# Reading a nanobody's interface with kinesin light chain

Our target is kinesin light chain, the part of the kinesin-1 motor that helps it take hold of cargo. The sequence used here may be only one domain of it.

Target, kinesin light chain: MYGKKGQYEQAIKYYEESLKMNKLVYQDEPHPNVANTFNDLGNVYNAYKQYDQAIKCYEESLMMSKLIYQDEPHPDVAAPLDGLGLAYNAKGQYEMAIKYHEESLKLNKLIYQDEPHPSIADSFNNLGLTYRYKGQYEQAIRYYEESLKINKLIYHIEPHPIVAVSFNNLGLAYRAKGQYDQAINYLIQALKLLS

The binder is a nanobody, a single antibody domain that usually reaches its target through three loops, CDR1, CDR2 and CDR3. Residues are numbered straight along each chain as shown.

Starting design, nanobody: QVQLQESGGGLVQPGGSLRLSCAASGSIDSIRFMGWYRQVPGKERELVATITSNGKTLFADSARGRFTISRGNAKNTVYLQMNNLKPEDTAVYYCWSRLGFLDSPETWGQGTQVTVSS

Predicted structure:
Amino acid sequence: MYGKKGQYEQAIKYYEESLKMNKLVYQDEPHPNVANTFNDLGNVYNAYKQYDQAIKCYEESLMMSKLIYQDEPHPDVAAPLDGLGLAYNAKGQYEMAIKYHEESLKLNKLIYQDEPHPSIADSFNNLGLTYRYKGQYEQAIRYYEESLKINKLIYHIEPHPIVAVSFNNLGLAYRAKGQYDQAINYLIQALKLLS
Amino acid sequence: QVQLQESGGGLVQPGGSLRLSCAASGSIDSIRFMGWYRQVPGKERELVATITSNGKTLFADSARGRFTISRGNAKNTVYLQMNNLKPEDTAVYYCWSRLGFLDSPETWGQGTQVTVSS
């Protein structure tokens, strides 16, 4: 059995073989399957902490998706934008991360017409995360609260792990602000959902 | 091999227009993407516009609505029409081509200076 590093290298090999096949099938023309494969490869590089390679893959996915869908909002455009946001955040380039996550949020709101949806909640959570790393805890809390509100509407308050993640993120942000009573309250709620 | 020859840069007043051209030669039947990047000193090159071999186009937000990209005749010439130019458009503009997906061979032109007075 491969270790965690070996799992990432196997996934990269799988996606590289998939891209070779895509070149034969689609003759290097932009296609949703190719765009999605580059996005998935970006996710693997990002998890492997190879952020420059992840960014290249997400940029290719984004370019292809924009060429395919033009001005129409589409999830295949929003996904690599979130990937870019996560990669730039991991590199400490918070303004770039915010730019990409805000663009993804704008698209997701257009796609889902302001109905509660996991992609919108994820966009808010990612903005909250980036603002927390940037040290802007009040803004982080506002975004985390929006994410929590949406996740509660989708999943009901008890059954889904994502609600516990929202509570944990709020607890961490309140702790960073020095508001320890609120932080403890949220962290206890997160632990109750995970047990 | 692909070679790219750019022309059309220069000095222009704000609100003015400029047309860049790029002629590709060599193994041009394999080119999948052509387009333009620009670079301000001290910053990374950024995409301005691209056009695919089947005519689909993509623009950076800063160019959308002001710039157009088009293909010429069978010589594989690509034009960037830049309208309503602003001082922040001042940069070296590079013609760019790529034969296919990421990791496919790229070719860059030498660049042409566009300067918008302020």

How does this design sit? In the model it lies across a run of helices and the loops between them. In CDR1, the binder's Arg32 pairs with the target's Glu29, while Phe33 rests on Pro30, Met63 and Leu67. In CDR2, Thr52, Lys56 and Leu58 all meet Leu67, a greasy spot on a target helix. In CDR3, Phe101 settles among Asn22, Lys23, Val34, Phe38 and Met64, and Leu102 sits beside Phe38 and Glu60. Arg98 and Arg64 form salt bridges with the target's Glu60 and Asp71.

Structures and outcomes alike are computed: a prediction model's view of the interface, not a laboratory assay, settles each verdict. We make changes to the working design, and a mutant replaces it only if it is predicted to do better.

1. What do three changes together, phenylalanine 33 to arginine, threonine 52 to alanine and serine 104 to arginine, do to the interaction with the target? They are predicted to loosen it, so the working design stays. Phe33 touches the target's Pro30, Met63 and Leu67, Thr52 touches Leu67, and Ser104 only grazes Lys23. In the mutant the model finds no placement it trusts, so there are no new contacts to read. A charged arginine may suit the greasy patch under position 33 poorly, but nothing here separates the three changes.

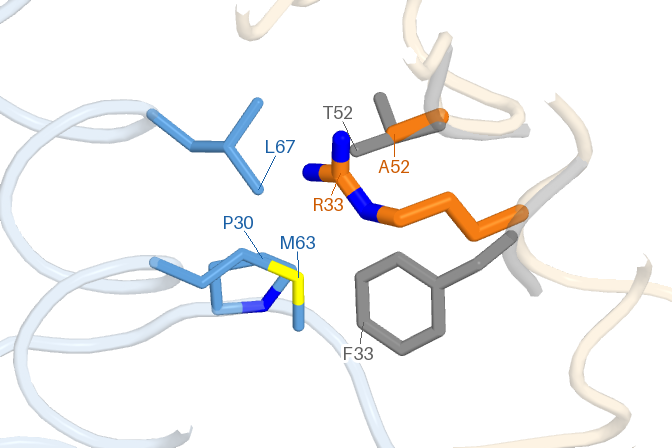
Phenylalanine 33 to arginine and threonine 52 to alanine, laid onto the earlier design's pose, with old side chains gray, new ones orange and the target's Pro30, Met63 and Leu67 blue. In every panel, a dashed line is a polar contact in that particular model; the text follows the consensus of the predictions, so the two can differ.

2. How does the leucine 58 to isoleucine substitution alter the interaction between the binder and the target? The interaction is predicted to be diminished, and the working design is kept. Leu58, in CDR2, lies against the target's Met63, Lys66 and Leu67. Isoleucine is just as greasy and about as large, yet the model loses confidence in where the binder sits. The likeliest difference is shape, since isoleucine branches closer to the backbone.

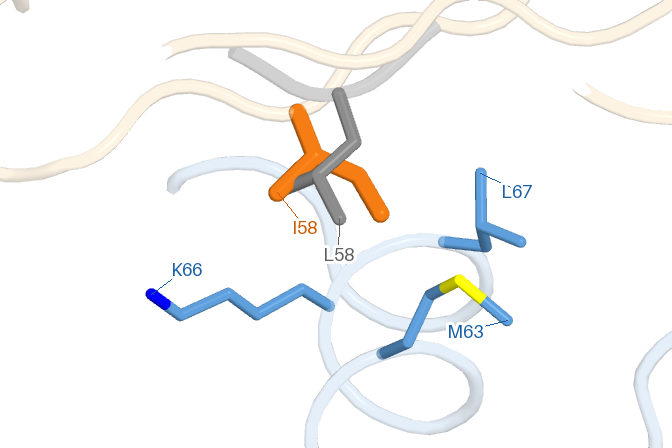
Leucine 58 to isoleucine, with the target's Met63, Lys66 and Leu67.

3. I'm tempted to drop phenylalanine 101 to tryptophan from the panel. Would that mean missing a better binder? No, drop it; as a lone change it is predicted to weaken binding, and the working design stands. Phe101 is the centre of CDR3's contact, surrounded by the target's Asn22, Lys23, Val34, Phe38 and Met64, and its backbone hydrogen-bonds to Asp28. Tryptophan is also aromatic but larger, and the model cannot place this mutant reliably. Perhaps the extra bulk does not fit this loop as it stands.

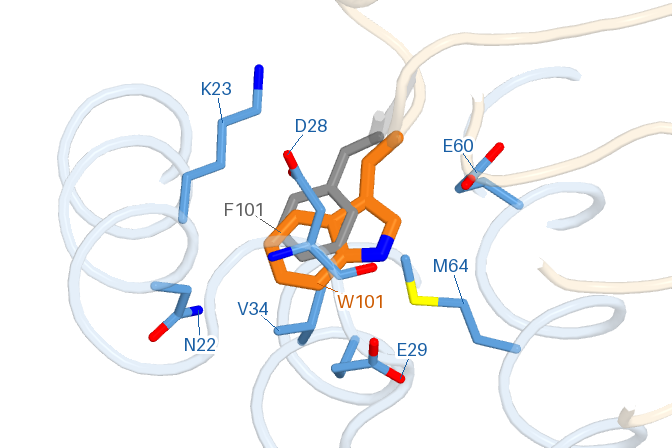
Phenylalanine 101 to tryptophan, with the target's Asn22, Lys23, Asp28, Glu29, Val34, Glu60 and Met64.

4. What does glycine 100 to leucine do to the interaction with the target? It is expected to loosen it, so we keep the working design. Gly100 sits in CDR3 beside the crucial Phe101 and makes only slight contact with the target's Asp28. With leucine there, no dependable pose emerges. Glycine has no side chain, so a plausible reading is that the loop has little room for one at this point.

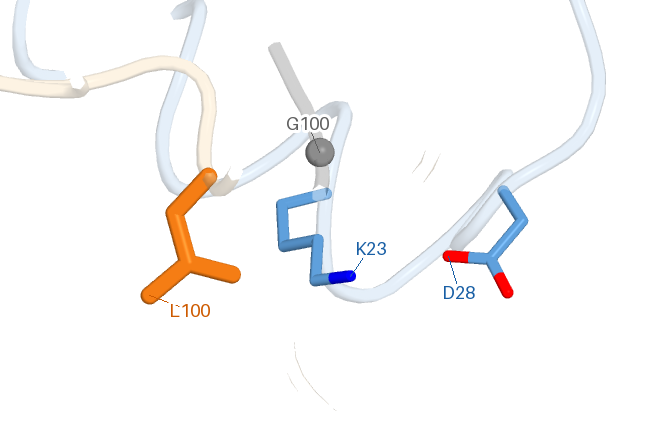
Glycine 100 to leucine, with the target's Lys23 and Asp28.

5. How do threonine 50 to asparagine, leucine 102 to phenylalanine and serine 104 to glycine, made together, alter the interaction between the binder and the target? The interaction is predicted to be diminished, and the working design does not move. Thr50 has no steady contact and Ser104 very little. Leu102 has more to lose: it touches the target's Phe38, Lys56 and Glu60, and its backbone hydrogen-bonds to Glu60. The bulkier phenylalanine may be the trouble, but the mutant yields no trustworthy pose and the changes cannot be told apart.

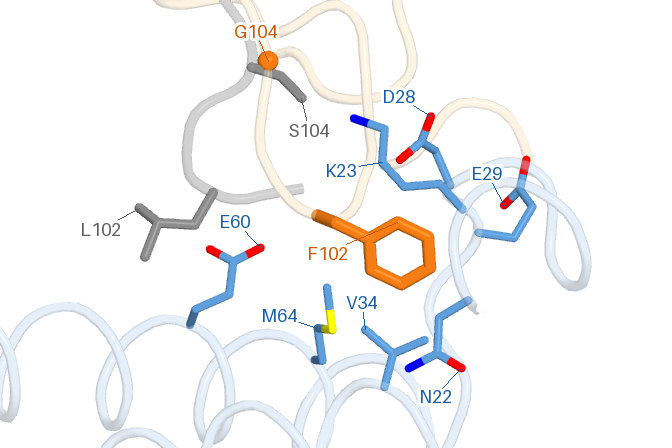
Leucine 102 to phenylalanine and serine 104 to glycine, laid onto the earlier design's pose, with the target's Asn22, Lys23, Asp28, Glu29, Val34, Glu60 and Met64.

6. I'm tempted to drop a triple mutant from the panel: arginine 32 to glutamate, phenylalanine 33 to tyrosine and phenylalanine 101 to tryptophan. Would that mean missing a better binder? Yes, keep it; it is predicted to bind better, and it becomes the working design. Glu32 gives up the salt bridge to the target's Glu29 and now lies near two acids, Asp28 and Glu29, which does not explain a gain. Tyr33 keeps Pro30, Met63 and Leu67. Trp101 keeps most of its predecessor's surroundings, and its side chain now hydrogen-bonds to the backbone of Asp28 and Glu29, something phenylalanine cannot do. That may help, but tryptophan alone fared worse, so the credit belongs to the combination.

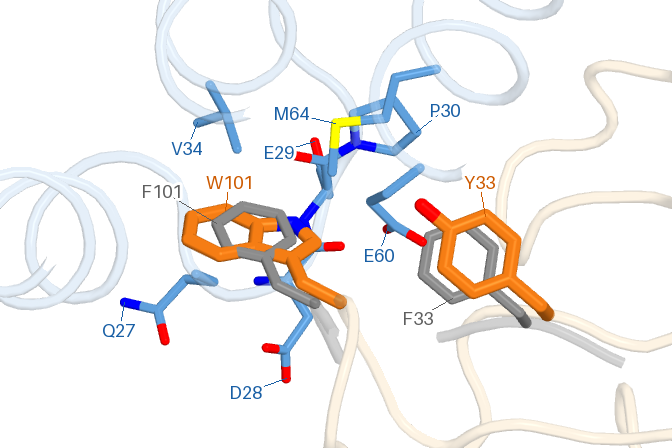
Phenylalanine 101 to tryptophan and phenylalanine 33 to tyrosine, with the target's Gln27, Asp28, Glu29, Pro30, Val34, Glu60 and Met64.

7. What does tryptophan 101 to glutamine do to the interaction with the target? It is predicted to loosen it greatly, and the working design remains. Trp101 lies among the target's Asn22, Lys23, Val34, Phe38 and Met64. Glutamine is smaller, polar and not aromatic, and the model no longer commits to a pose. The natural inference is that this mostly greasy site needs a broad ring.

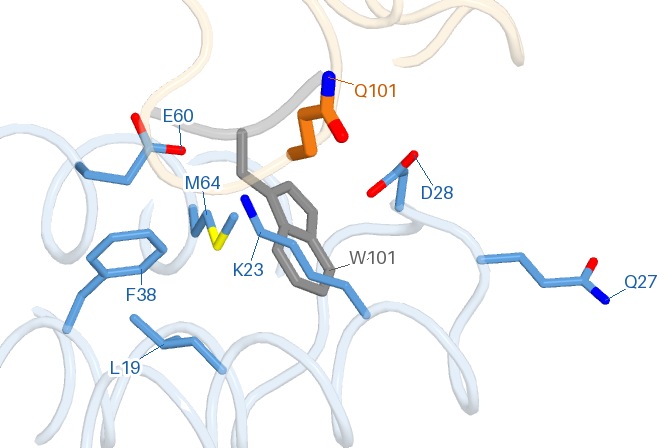
Tryptophan 101 to glutamine, with the target's Leu19, Lys23, Gln27, Asp28, Phe38, Glu60 and Met64.

8. How does the leucine 58 to alanine substitution alter the interaction between the binder and the target? The interaction is predicted to be enhanced, and this mutant becomes the working design. Ala58 still touches the target's Lys66 and Leu67 but lets go of Met63, which the binder's Leu47 now meets. Elsewhere, Glu46 forms a salt bridge with Lys99, and Tyr33's side chain hydrogen-bonds to the backbone of Asp28. Some contacts from Glu32, Trp101 and Leu102 disappear. Perhaps the smaller side chain lets the surrounding residues settle closer.

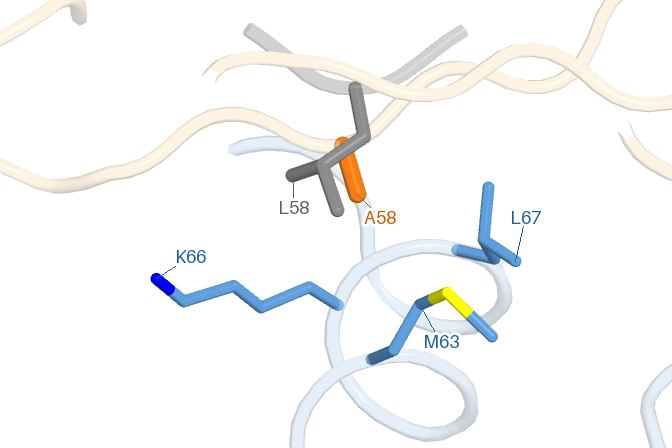
Leucine 58 to alanine, with the target's Met63, Lys66 and Leu67.

9. I'm tempted to drop threonine 52 to isoleucine from the panel. Would that mean missing a better binder? Yes, keep it; it is expected to bind better, and it is carried forward as the working design. Thr52 touches only the target's Leu67, whereas Ile52 reaches both Leu67 and Pro30. Tyr33 gives up its own contact with Pro30 and its hydrogen bond to Asp28. A larger, greasier side chain plausibly suits these two greasy neighbours.

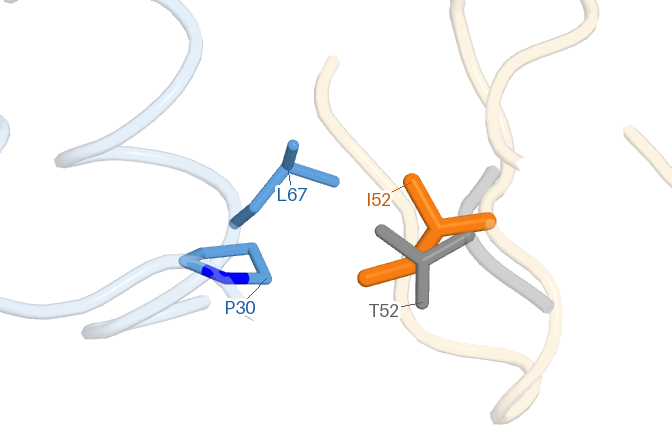
Threonine 52 to isoleucine, with the target's Pro30 and Leu67.

10. What does threonine 50 to arginine do to the interaction with the target? It is predicted to loosen it, so the working design holds its place. Thr50 now touches the target's Met63 and Leu67, and Arg50 keeps only Met63. Trp101 gains hydrogen bonds to the backbone of Asp28 and Glu29, but Glu44 loses Tyr88, Glu46 loses Lys99 and Leu47 loses Met63. A long, charged side chain seems out of place against two greasy residues.

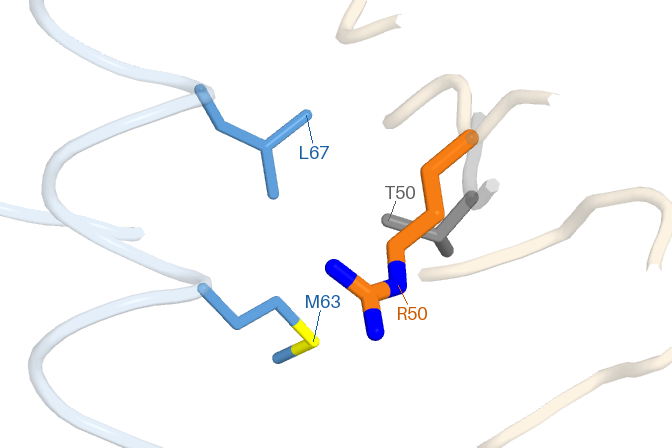
Threonine 50 to arginine, with the target's Met63 and Leu67.

11. How does the glutamate 32 to leucine substitution alter the interaction between the binder and the target? The interaction is predicted to be much diminished, and the working design is retained. This is a puzzle, because Leu32 still touches the target's Asp28, just as Glu32 does. In CDR3, Trp101's hydrogen bond moves from the backbone of Gln27 to that of Asp28, and Leu102 trades Leu19 and Lys20 for Phe38 and Lys56. These shifts do not account for so large a drop.

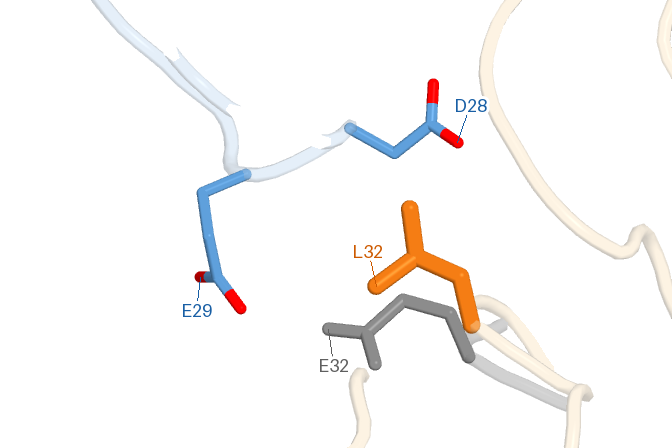
Glutamate 32 to leucine, with the target's Asp28 and Glu29.

12. I'm tempted to drop another triple mutant from the panel: asparagine 54 to serine, leucine 102 to aspartate and proline 105 to arginine. Would that mean missing a better binder? No, it is predicted to bind about the same, and the working design is unchanged. Positions 54 and 105 have no steady contact before or after. Leu102 touches the target's Leu19, Lys20 and Lys23; Asp102 keeps only Lys23, but forms a salt bridge with it. It also sits near the target's Asp28, a like charge. That attraction may roughly offset the lost contacts and the repulsion.

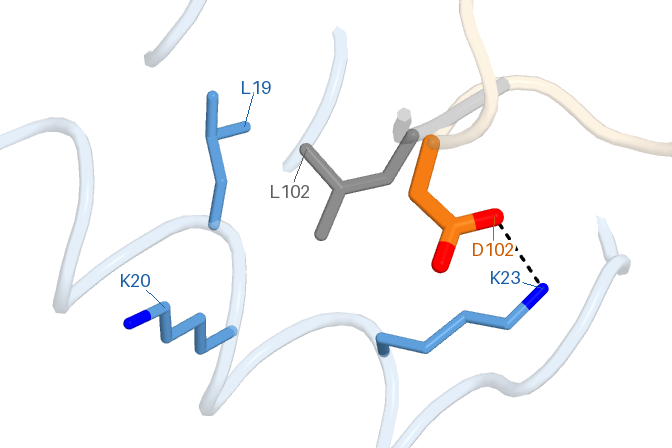
Leucine 102 to aspartate, with the target's Leu19, Lys20 and Lys23.

13. What does lysine 56 to serine do to the interaction with the target? It is predicted to loosen it, and the working design stays. The binder's Lys56 lies along the target's Leu67 and Gln70, at the edge of CDR2. Ser56 hardly reaches either. Trp101 picks up hydrogen bonds at Asp28, while Glu44 loses Tyr88. The simplest inference is that serine is too short.

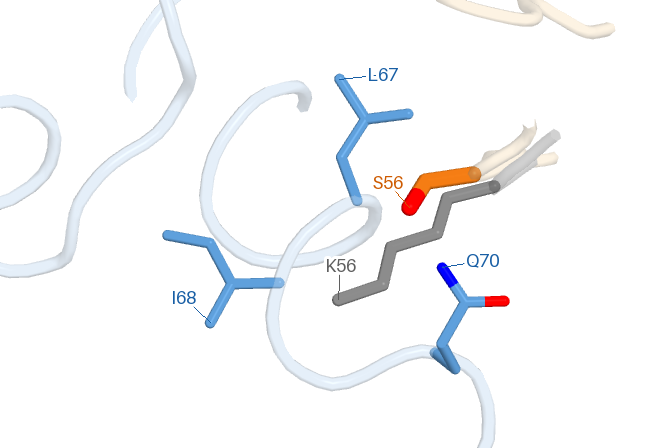
Lysine 56 to serine, with the target's Leu67, Ile68 and Gln70.

14. How does the lysine 56 to tyrosine substitution alter the interaction between the binder and the target? The interaction is predicted to be much diminished, so nothing is carried forward. Here length is not lacking: Tyr56 still touches the target's Leu67 and Gln70. Leu102 loses Leu19 and Lys20, yet Trp101 gains contacts at Asp28 and Glu29. Tyrosine's rigid ring replaces a flexible, charged chain, which may matter, but the contacts do not explain the size of the fall.

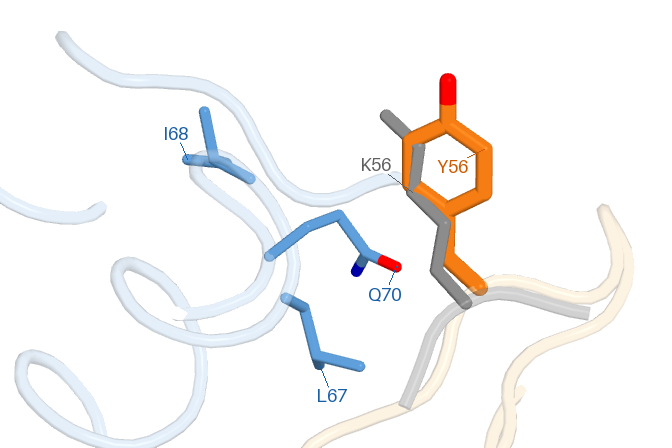
Lysine 56 to tyrosine, with the target's Leu67, Ile68 and Gln70.

15. I'm tempted to drop serine 104 to glycine, now on its own, from the panel. Would that mean missing a better binder? No, it is predicted to bind about the same, and the working design is kept. Neither residue holds a steady contact with the target. Nearby, the binder's Asp103 gains a salt bridge to Lys23 but also comes close to Asp28, another acid. A quiet result fits a position that carries little of the interface.

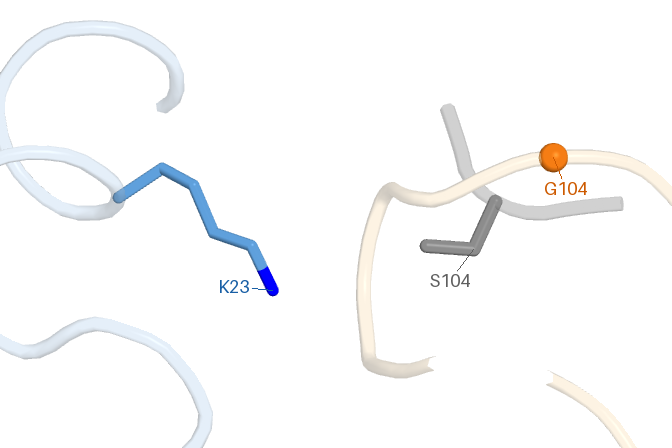
Serine 104 to glycine, with the target's Lys23.

16. What does glycine 100 to proline do to the interaction with the target? It is predicted to loosen it greatly, and the working design stands. Gly100 still only brushes the target's Asp28, so little direct contact is at stake. Even so, the model can no longer place the mutant with confidence. Proline stiffens the backbone where glycine leaves it free, and that may spoil the loop that presents Trp101.

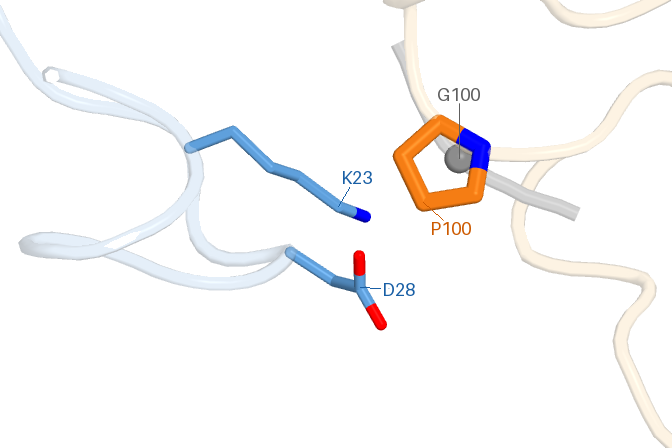
Glycine 100 to proline, with the target's Lys23 and Asp28.

17. How do tyrosine 33 to phenylalanine, tryptophan 101 to phenylalanine and proline 105 to glutamate, made together, alter the interaction between the binder and the target? The interaction is predicted to be diminished, and the working design is not replaced. Phe33 keeps the target's Met63 but loses Leu67. Phe101 keeps most of its greasy surroundings, loses Asn22, and swaps a side-chain hydrogen bond to Gln27's backbone for one from its own backbone to Asp28. Position 105 touches nothing steadily. The smaller ring at 101 may cost something, though the changes are not separated.

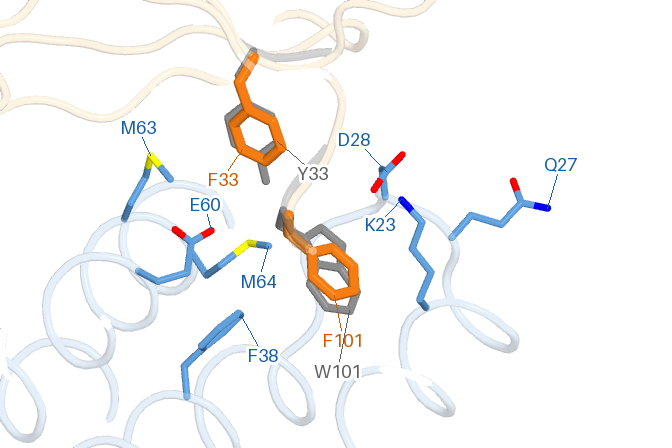
Tryptophan 101 to phenylalanine and tyrosine 33 to phenylalanine, with the target's Lys23, Gln27, Asp28, Phe38, Glu60, Met63 and Met64.

18. I'm tempted to drop lysine 56 to asparagine from the panel. Would that mean missing a better binder? No, drop it; binding is predicted to decline, and the working design remains. Asn56 touches the target's Gln70 and its side chain hydrogen-bonds to the backbone of Leu67. Against that, Glu44 loses Tyr88 and Glu46 loses its salt bridge with Lys99. Asparagine is shorter than lysine and uncharged, so one new hydrogen bond may not make up the difference.

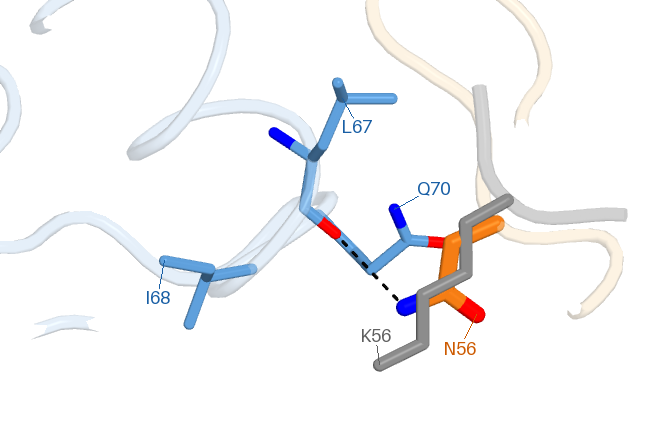
Lysine 56 to asparagine, with the target's Leu67, Ile68 and Gln70.

So the best design is the one that stood after threonine 52 became isoleucine. It carries five changes from the start: Glu32, Tyr33, Ile52, Ala58 and Trp101. It is predicted to be far better than the starting design, though confidence in its modelled interface is only moderate.

Final design, nanobody: QVQLQESGGGLVQPGGSLRLSCAASGSIDSIEYMGWYRQVPGKERELVATIISNGKTAFADSARGRFTISRGNAKNTVYLQMNNLKPEDTAVYYCWSRLGWLDSPETWGQGTQVTVSS

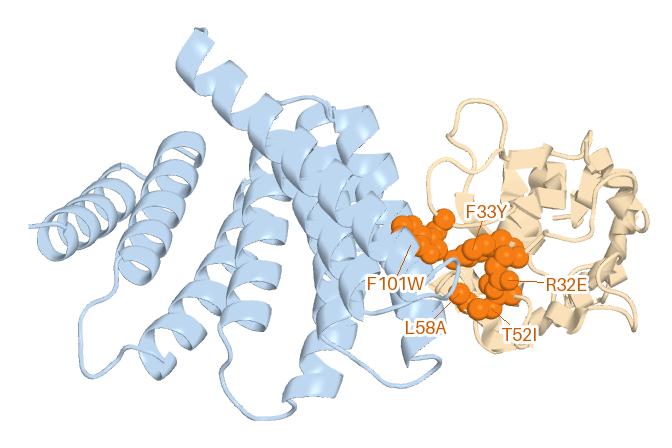
The whole final complex, with the target in pale blue, the binder in pale orange and the side chains that differ from the start as orange spheres.

What, then, does this target want from a binder? The predictions favor a broad aromatic at position 101, set among the target's Asn22, Lys23, Val34, Phe38 and Met64. Tryptophan serves there alongside Glu32 and Tyr33, but not alone in the starting design, and glutamine is to be avoided. Beside it, position 100 is best left as glycine, since both leucine and proline do badly.

Over the target's Leu67, the predictions favor a greasy isoleucine at 52, a small alanine at 58, and threonine rather than arginine at 50. Position 56 favors lysine over serine, asparagine or tyrosine, so keeping contact with Leu67 and Gln70 is not enough. At 33, tyrosine belongs to the best design, but its alternatives were tried only alongside other changes. At 32, glutamate is clearly favored over leucine, for reasons the contacts leave open.

Positions 54, 104 and 105 offer little to gain, and 102 may accept leucine or aspartate. Around the edge, the final model pairs the binder's Glu44 with Lys91, Glu46 with Lys99, Asp61 with Lys106, Arg64 with Asp71 and Arg98 with Glu60. None of those five binder residues was changed here, so the sensible course is to keep them and treat their value as untested.